Antibody Fv variants against an acyl carrier protein from Magnetococcaceae

Target sequence: MSATDAAFTAIRETLSEIIANRGETPPEITLETSVRETVVLDSFEWAEFAIAIELKLGADPFDRMRERNADIHRVADIVALFDPA

Starting heavy (HC) and light (LC) chains, each numbered sequentially: VH: DVQLQESGPSLVKPSQTLSLTCSVTGDSVADGDWSWIRKFPGNRLEYMGYVSFNGGTVYNPSLKSRISITRDTSKNQYYLDLNSVTTEDTATYYCANAPAYYWGQGTLVTVSA VL: DIVLTQSPATLSVTPGNSVSLSCRASQSVENHLHWYQQKSHESPRLLIKFASFRDSGIPSRFSGSGSGTDFTLSINSVETEDFGMYFCQQLDRLSSTFGGGTKLEIK

Predicted complex (target, then binder):
């Protein structure tokens, strides 16, 4: 399994867990899923997401986003934060 | 680098509305969730509420009849209105992103006749 | 609302010694608890995220532990710049609250 596939799996599972913890049914999450329209987290939930991803993938996605000046719209954009630089 | 700066009056009379502005630089108000927090004399902190990126609001139940948090994304600012103030509303008011990673410098507002 | 009770209210310590500050929640907040430091005439500064994660740039002498209802902030070998107020915050997105604070002062 590629590093991109592992990062996607961690991100998808974490987003699904956060949505499920609200009491909602998580949607199918793909690389093309919008994080601004389809999977929408508030800032408290994004903070929870960031900690979970740091535990699973070894880096804080918000630190990576700042380092790379990334603009995040879709799940693929989050996955790309964990591509080798 | 996100920076927040409070502005507004330092003195407000009882029964009036306390109105504060937070100016945000280094991030877009349209893309974040933005809160107001106050510290009373005696060092007690109170989370007052926030306005979300989609324009929705969440308010502390103890304030819900008196508080309004709004934003103007074209000015990159958000606002606090607290109605019908009393001397018990004397505090240092902070703007902060939600939940509260970055804080403004704070502005002391005294409510006095 | 979830009430956070911090103890002690005031803690006097000689620089170089270590201290622990307590925050107790009225119901479980899991690990959804932040710690802040506030020195005189400054804004609060985030120290610890989610019970145990130091924020970027925070010295390693600060550490957090606990989950559920009982949380501890530890400061190993207190330095003179560490004196001030310390607050915990629970992160319920609908009703976030702060503890009453612990004042750390020179003995």
């Amino acid at each position: 399994m590629s590093a991109t596939d592992a990062a996607f799996t961690a991100i998808r599972e974490t987003l699904s867990e956060i949505i499920a913890n609200r009491g909602e049914t998580p949607p199918e999450i793909t690389l093309e899923t919008s994080v601004r329209e389809t999977v929408v987290l508030d800032s408290f939930e994004w903070a929870e997401f960031a900690i979970a991803i740091e535990l699973k993938l070894g880096a804080d996605p918000f630190d990576r986003m700042r380092e790379r000046n990334a603009d995040i719209h879709r799940v693929a954009d989050i996955v790309a934060l964990f591509d080798p630089a | 680098d996100v920076q927040l700066q409070e502005s507004g009056p330092s003195l407000v009379k009882p029964s009036q509305t306390l109105s504060l502005t937070c100016s945000v630089t280094g991030d877009s108000v349209a893309d974040g969730d933005w809160s107001w927090i106050r510290k009373f004399p005696g060092n007690r902190l109170e989370y007052m509420g926030y306005v979300s990126f989609n324009g929705g609001t969440v308010y502390n139940p103890s304030l819900k009849s008196r508080i309004s948090i709004t934003r103007d994304t074209s000015k990159n600012q958000y606002y606090l209105d607290l109605n019908s103030v009393t001397t018990e509303d004397t505090a240092t008011y902070y703007c902060a992103n939600a939940p509260a990673y970055y804080w403004g410098q704070g502005t002391l507002v005294t409510v006095s006749a | 609302d979830i009430v956070l009770t911090q103890s002690p209210a005031t803690l006097s310590v000689t620089p170089g010694n270590s201290v622990s500050l307590s925050c107790r929640a009225s119901q479980s907040v899991e690990n959804h608890l932040h710690w802040y430091q506030q020195k005189s005439h400054e804004s609060p500064r985030l120290l610890i995220k989610f019970a145990s994660f130091r924020d970027s740039g925070i010295p390693s002498r600060f550490s957090g532990s606990g989950s559920g209802t009982d949380f501890t902030l530890s400061i190993n070998s207190v330095e003179t710049e560490d004196f001030g107020m310390y607050f915990c915050q629970q992160l319920d997105r609908l009703s976030s609250t702060f503890g009453g604070g612990t004042k750390l002062e020179i003995k």

All structures and binding outcomes here were predicted by computation, not measured.

The first variant combined HC P99S with LC L91D. HC Pro99 had rested against target Ser43 and Phe44, and LC Leu91 against Phe44. The pair was predicted to impair binding, and the starting sequence remained the working design. No reliable pose emerged, perhaps because polar side chains made poorer neighbors for the Phe44 ring.

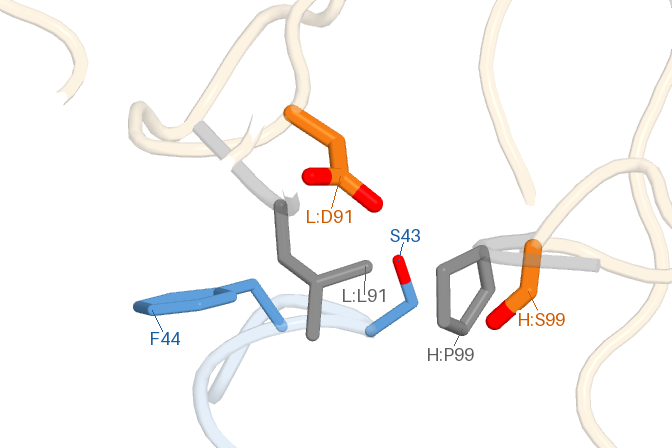
HC P99S and LC L91D near target Ser43 and Phe44, with old side chains gray, new ones orange and target residues blue. Throughout, dashed lines are the polar contacts of just the one model drawn; a bond that most other predictions lack is treated as absent in the text.

HC Y50F/Y101I/Y102I came with LC F50I. HC Tyr50 had contacted target Phe44, HC Tyr101 had grazed Ala47, and HC Tyr102 had no steady partner. LC Phe50 had lain across target Ala47, Glu48 and Ile51. Computed binding went down, and the placement of the Fv became uncertain. Isoleucine may have covered that helical surface less well than a flat ring, but any of the four mutations could have been responsible.

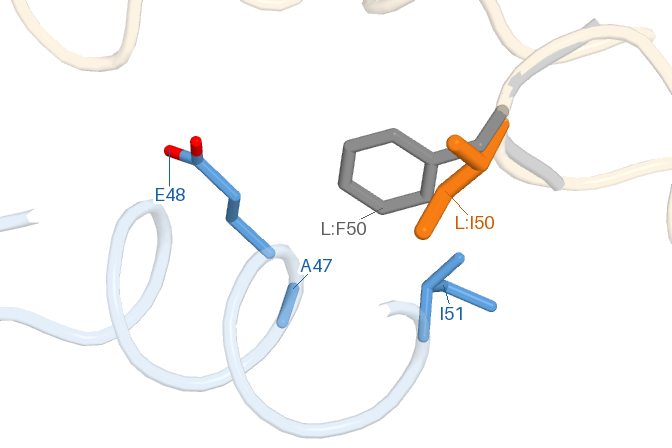
LC F50I overlaid on the earlier pose, with target Ala47, Glu48 and Ile51.

HC Y102V/LC F50Y changed the same noncontacting HC tyrosine and added a hydroxyl to the LC ring on target Ala47, Glu48 and Ile51. This variant scored below the working design and had no dependable pose. Burying a hydroxyl without a partner could have been costly, though an indirect effect of HC Val102 was also possible.

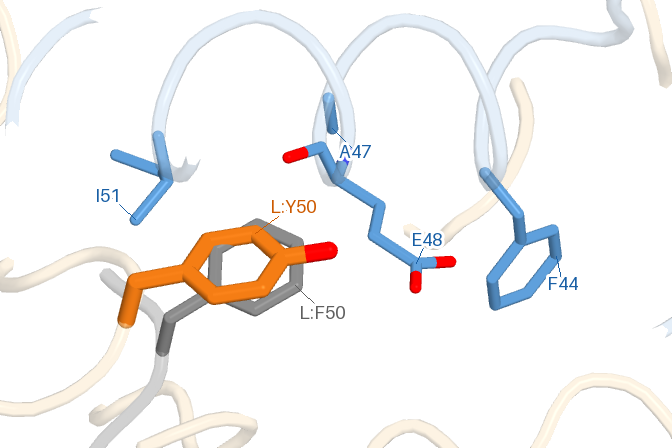
LC F50Y beside target Phe44, Ala47, Glu48 and Ile51.

Next came HC D33L/Y50V/Y101F with LC S96T. HC Asp33 had sat against target Ser43, hydrogen bonding to its side chain and backbone. HC Tyr50 and LC Ser96 had contacted target Phe44, and HC Tyr101 had brushed Ala47. Predicted binding fell, with no well-defined complex. A leucine side chain cannot hydrogen bond and valine is much shorter than tyrosine, so there were several plausible causes.

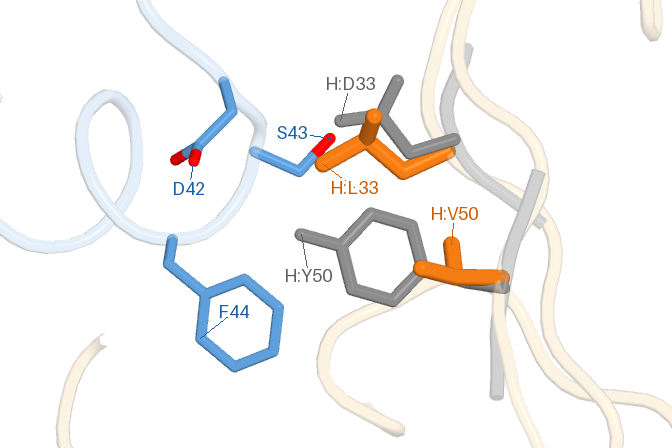
HC D33L/Y50V overlaid on the earlier pose, with target Asp42, Ser43 and Phe44.

HC D33T/LC D92R replaced the aspartate bonded to target Ser43 and another that only skimmed Phe44. The model ranked this pair below the working design and could not place it with confidence. Threonine may have been a poor substitute for a carboxylate at Ser43, although the LC charge reversal was not tested separately.

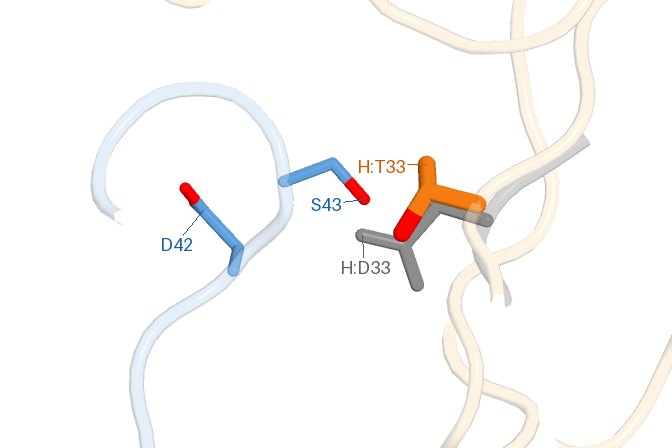
HC D33T overlaid on the earlier pose, with target Asp42 and Ser43.

HC D33E/N54D was combined with LC L91N/S95G. HC Asp33 had held target Ser43 and LC Leu91 had leaned on Phe44, while HC Asn54 and LC Ser95 had no regular contacts. Computed binding went up, and all four mutations entered the working design.

HC Glu33 kept the hydrogen bonds to target Ser43, added one through its own backbone, and reached Asp42 and Phe44, despite sharing a negative charge with Asp42. HC Phe53 also gained contact with target Asp42. LC Asn91 only grazed Phe44, and HC Asp54 and LC Gly95 found no steady partners. The longer reach of glutamate may have helped, but no mutation could be credited individually.

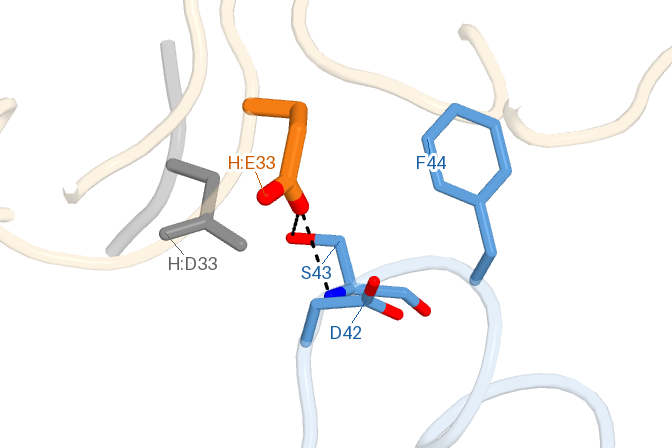
HC D33E with target Asp42, Ser43 and Phe44.

LC F50W, on its own, enlarged the ring lying on target Ala47, Glu48 and Ile51. It was predicted to impair binding severely. No credible pose remained, which suggested that the bulkier indole did not fit the space against the helix.

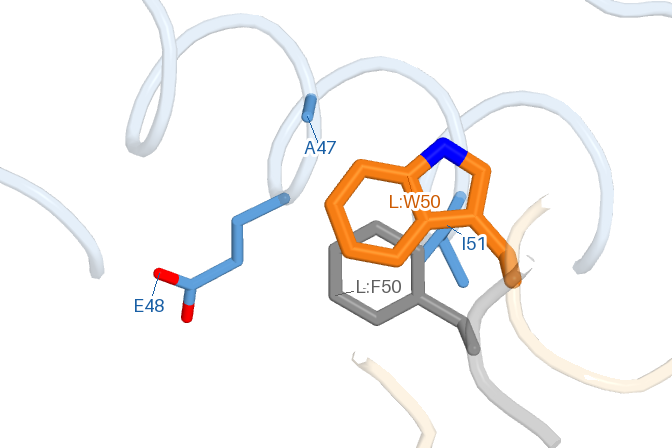
LC F50W with target Ala47, Glu48 and Ile51.

HC E33R reversed the charge of the residue that bonded to target Ser43 and lay against Asp42 and Phe44. Computed binding dropped sharply, and the complex lost its defined arrangement. Arginine might have paired with Asp42, but its side chain donates hydrogen bonds where glutamate accepts them. An acceptor for Ser43 probably mattered more than complementing the nearby charge.

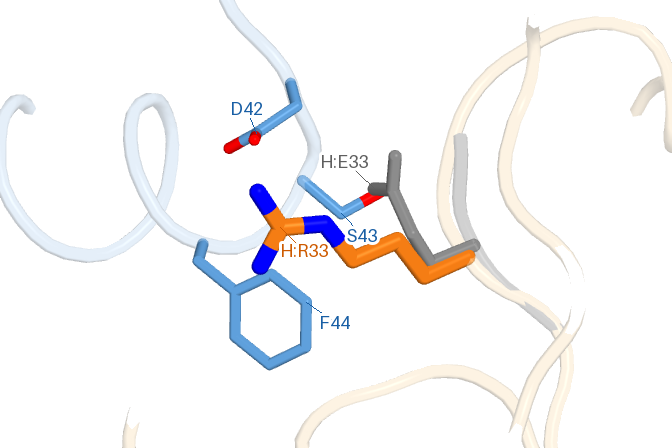
HC E33R overlaid on the earlier pose, with target Asp42, Ser43 and Phe44.

In HC Y50G/LC N91D, both old residues had bordered target Phe44, the tyrosine closely and the asparagine only lightly. The variant scored far below the working design, with no settled pose. Removing an aromatic wall and putting a charge beside Phe44 could each have spoiled its surroundings.

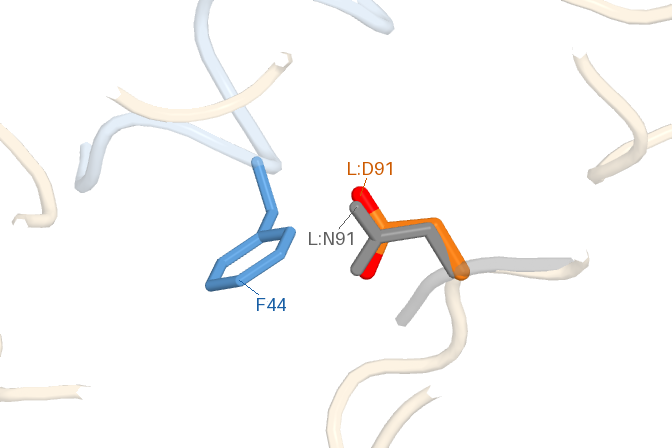
LC N91D overlaid on the earlier pose, with target Phe44.

HC Y50L/LC H32D altered the same tyrosine at target Phe44 and a histidine that had hydrogen bonded to target Glu48. A large loss of binding was predicted, and the docking was unreliable. LC Asp32 would probably have repelled Glu48, and HC Leu50 may have covered Phe44 less well.

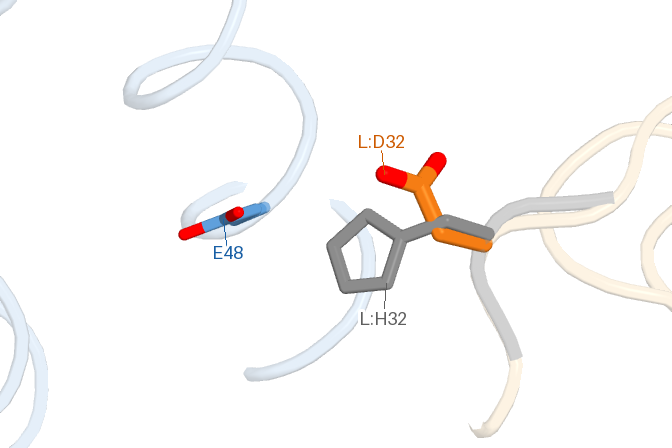
LC H32D overlaid on the earlier pose, with target Glu48.

HC P99L changed a proline that, in the working design, made only glancing contact with target Ser43, Phe44 and Ala47. It was predicted to improve binding and was carried forward. HC Leu99 packed against all of these residues, so the larger nonpolar side chain probably filled space that proline had left open. HC Glu33 no longer touched or lay close to target Asp42 and lost the bond made through its own backbone, but kept its other bonds to Ser43.

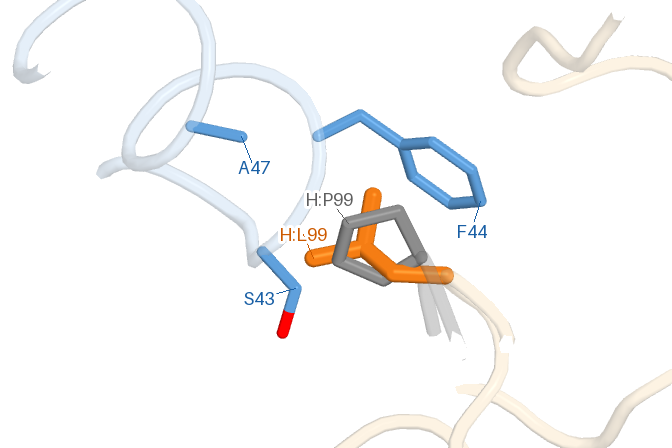
HC P99L with target Ser43, Phe44 and Ala47.

LC H32Y put a tyrosine in place of the histidine bonded to target Glu48. Computed binding went down steeply, and no trustworthy pose was found. Tyrosine can also donate a hydrogen bond, so the earlier contacts offered no clear explanation.

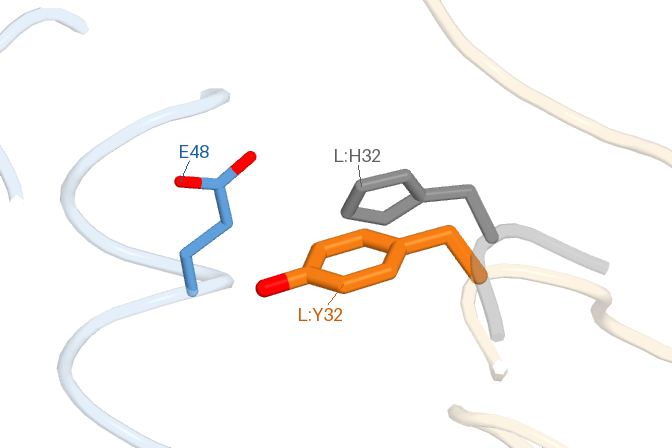
LC H32Y overlaid on the earlier pose, with target Glu48.

HC E33N/L99E was paired with LC H32N/F53R. HC Glu33 had bonded to target Ser43, and HC Leu99 had covered Ser43, Phe44 and Ala47. LC His32 had bonded to target Glu48, and LC Phe53 had lain on Ile51, Glu54 and Leu55. This set scored well below the working design and could not be placed reliably. Charges in two largely nonpolar contacts were a likely cause, though both asparagines may have contributed.

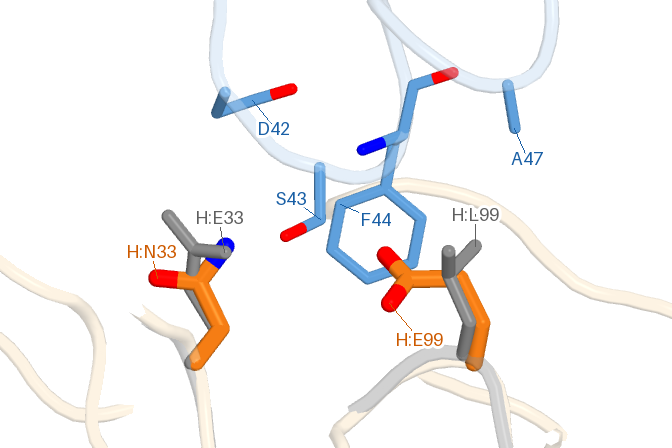
HC E33N/L99E overlaid on the earlier pose, with target Asp42, Ser43, Phe44 and Ala47.

LC L94S changed a loop residue with no lasting target contact. Predicted binding was essentially unchanged, and the working design kept its leucine. LC Ser94 also made no steady contact, which probably explained the tolerance. HC Phe53 picked up a contact with target Val40, without evident benefit.

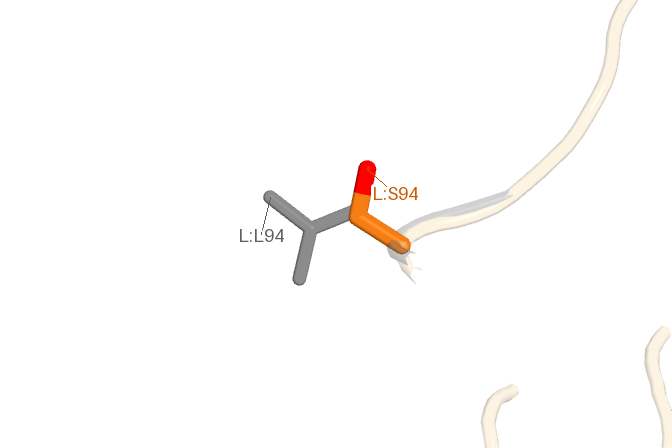
LC L94S, with no target residue near enough to draw.

LC F50L/F53Q replaced both rings along the target helix, Phe50 on Ala47, Glu48 and Ile51, and Phe53 on Ile51, Glu54 and Leu55. The pair was predicted to impair binding greatly, leaving the pose in doubt. A smaller aliphatic residue and a polar amide likely gave poorer cover to target Ile51 and Leu55.

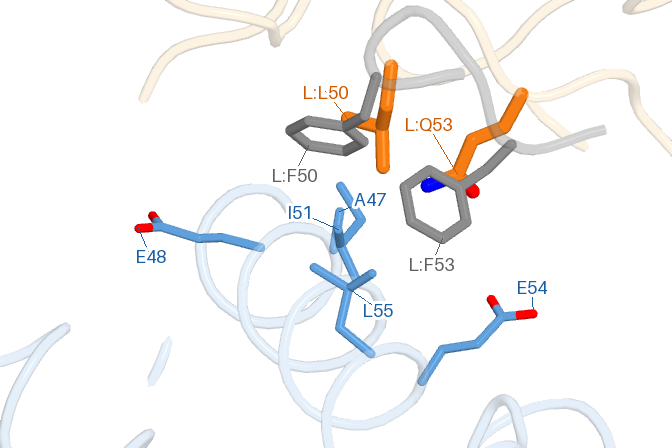
LC F50L/F53Q with target Ala47, Glu48, Ile51, Glu54 and Leu55.

HC E33T/LC F50V shortened both the side chain bonded to target Ser43 and the one spanning Ala47, Glu48 and Ile51. Computed binding fell a long way, and no convincing complex formed. Either short, branched residue may have failed to reach its former partners.

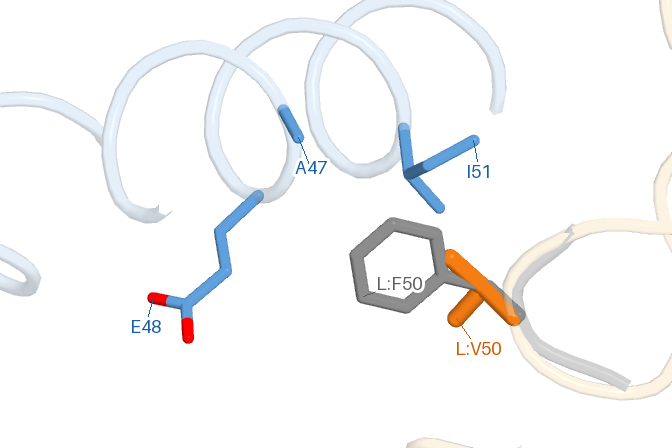
LC F50V overlaid on the earlier pose, with target Ala47, Glu48 and Ile51.

HC Y50K/L99I/Y101S came with LC F50P. HC Tyr50 had touched target Phe44, HC Leu99 had covered Ser43, Phe44 and Ala47, and HC Tyr101 had skimmed Ala47. LC Phe50 had rested on target Ala47, Glu48 and Ile51. The variant scored far below the working design, with an unresolved pose. Losing three aromatic side chains could have accounted for this, so it said little about isoleucine at HC 99.

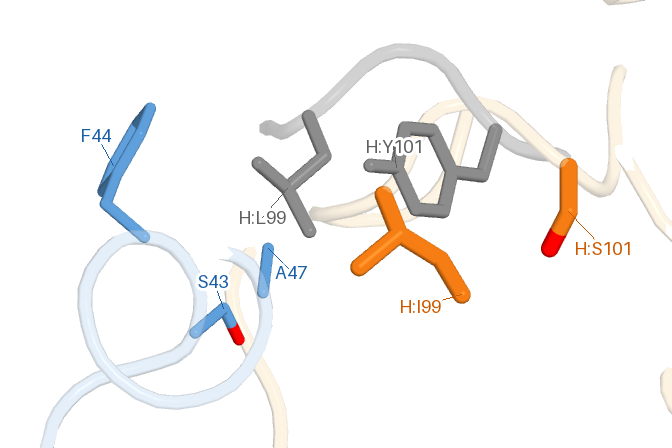
HC L99I/Y101S overlaid on the earlier pose, with target Ser43, Phe44 and Ala47.

LC H32Y/D92T changed the histidine bonded to target Glu48 together with the aspartate that brushed Phe44. Computed binding went up, and the pair joined the working design. LC Tyr32 both hydrogen bonded to Glu48 and packed against it. LC Thr92 still only grazed target Phe44, while LC Arg93 gained contact with that ring.

Since H32Y alone had scored far lower in the same background, its effect depended on D92T. Removing a negative charge near an acidic target surface, or letting the neighboring loops adjust to tyrosine, may have made the difference, but the contacts did not settle this. D92T was never tried alone.

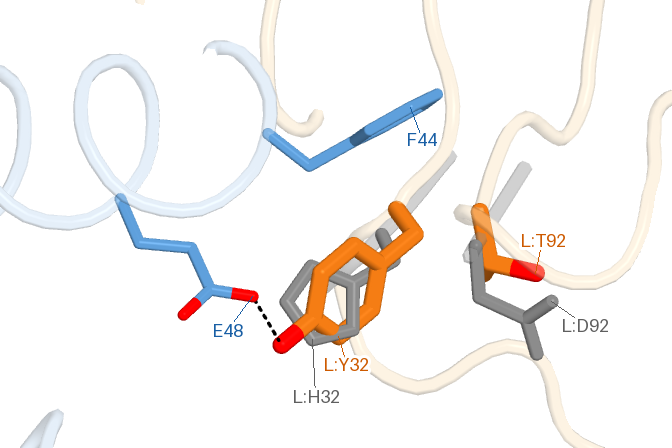
LC H32Y/D92T with target Phe44 and Glu48.

The best design carried HC D33E/N54D/P99L and LC H32Y/L91N/D92T/S95G. It scored far above the start, with moderate confidence in its predicted interface.

Final sequences: VH: DVQLQESGPSLVKPSQTLSLTCSVTGDSVADGEWSWIRKFPGNRLEYMGYVSFDGGTVYNPSLKSRISITRDTSKNQYYLDLNSVTTEDTATYYCANALAYYWGQGTLVTVSA VL: DIVLTQSPATLSVTPGNSVSLSCRASQSVENYLHWYQQKSHESPRLLIKFASFRDSGIPSRFSGSGSGTDFTLSINSVETEDFGMYFCQQNTRLGSTFGGGTKLEIK

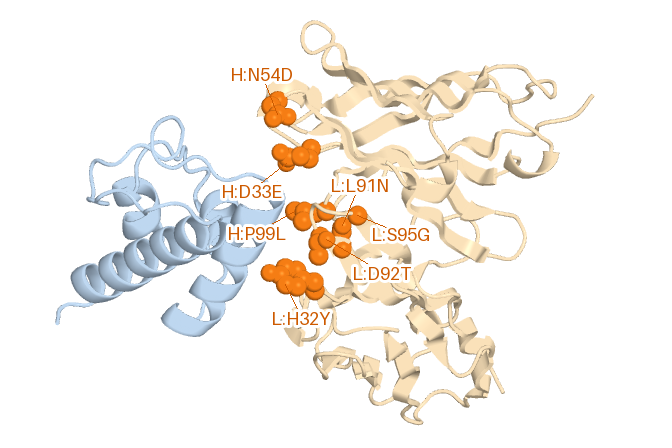
The whole final complex, with the target pale blue, the Fv pale orange and side chains that differ from the start as orange spheres.

Overall, the predictions favored nonpolar cover for target Phe44 and the helical surface from Ala47 to Leu55, with polar partners around it. HC Tyr50, Ala98 and Leu99 surrounded Phe44, and leucine was clearly preferred to proline at HC 99. LC Phe50 and Phe53 covered the helix around Ile51. Target Ser43 was best served by a carboxylate at HC 33, and Glu48 by a hydrogen bond donor at LC 32, with tyrosine favored only alongside LC Thr92. LC Arg93 formed salt bridges with target Asp42 and Glu45, LC Lys49 formed one with Asp60, and HC Phe53 lay on Asp42, though none of these three was mutated.

The clearest things to avoid, each predicted to be damaging alone, were arginine at HC 33, tryptophan at LC 50, and LC Tyr32 while Asp92 remained. Every variant that replaced HC Tyr50, LC Phe50 or LC Phe53, or put aspartate at LC 32 or 91, also scored lower. Most of that evidence came from combined mutations, so the predictions favored keeping those rings and avoiding new charges on the nonpolar patch without establishing the cost of each change.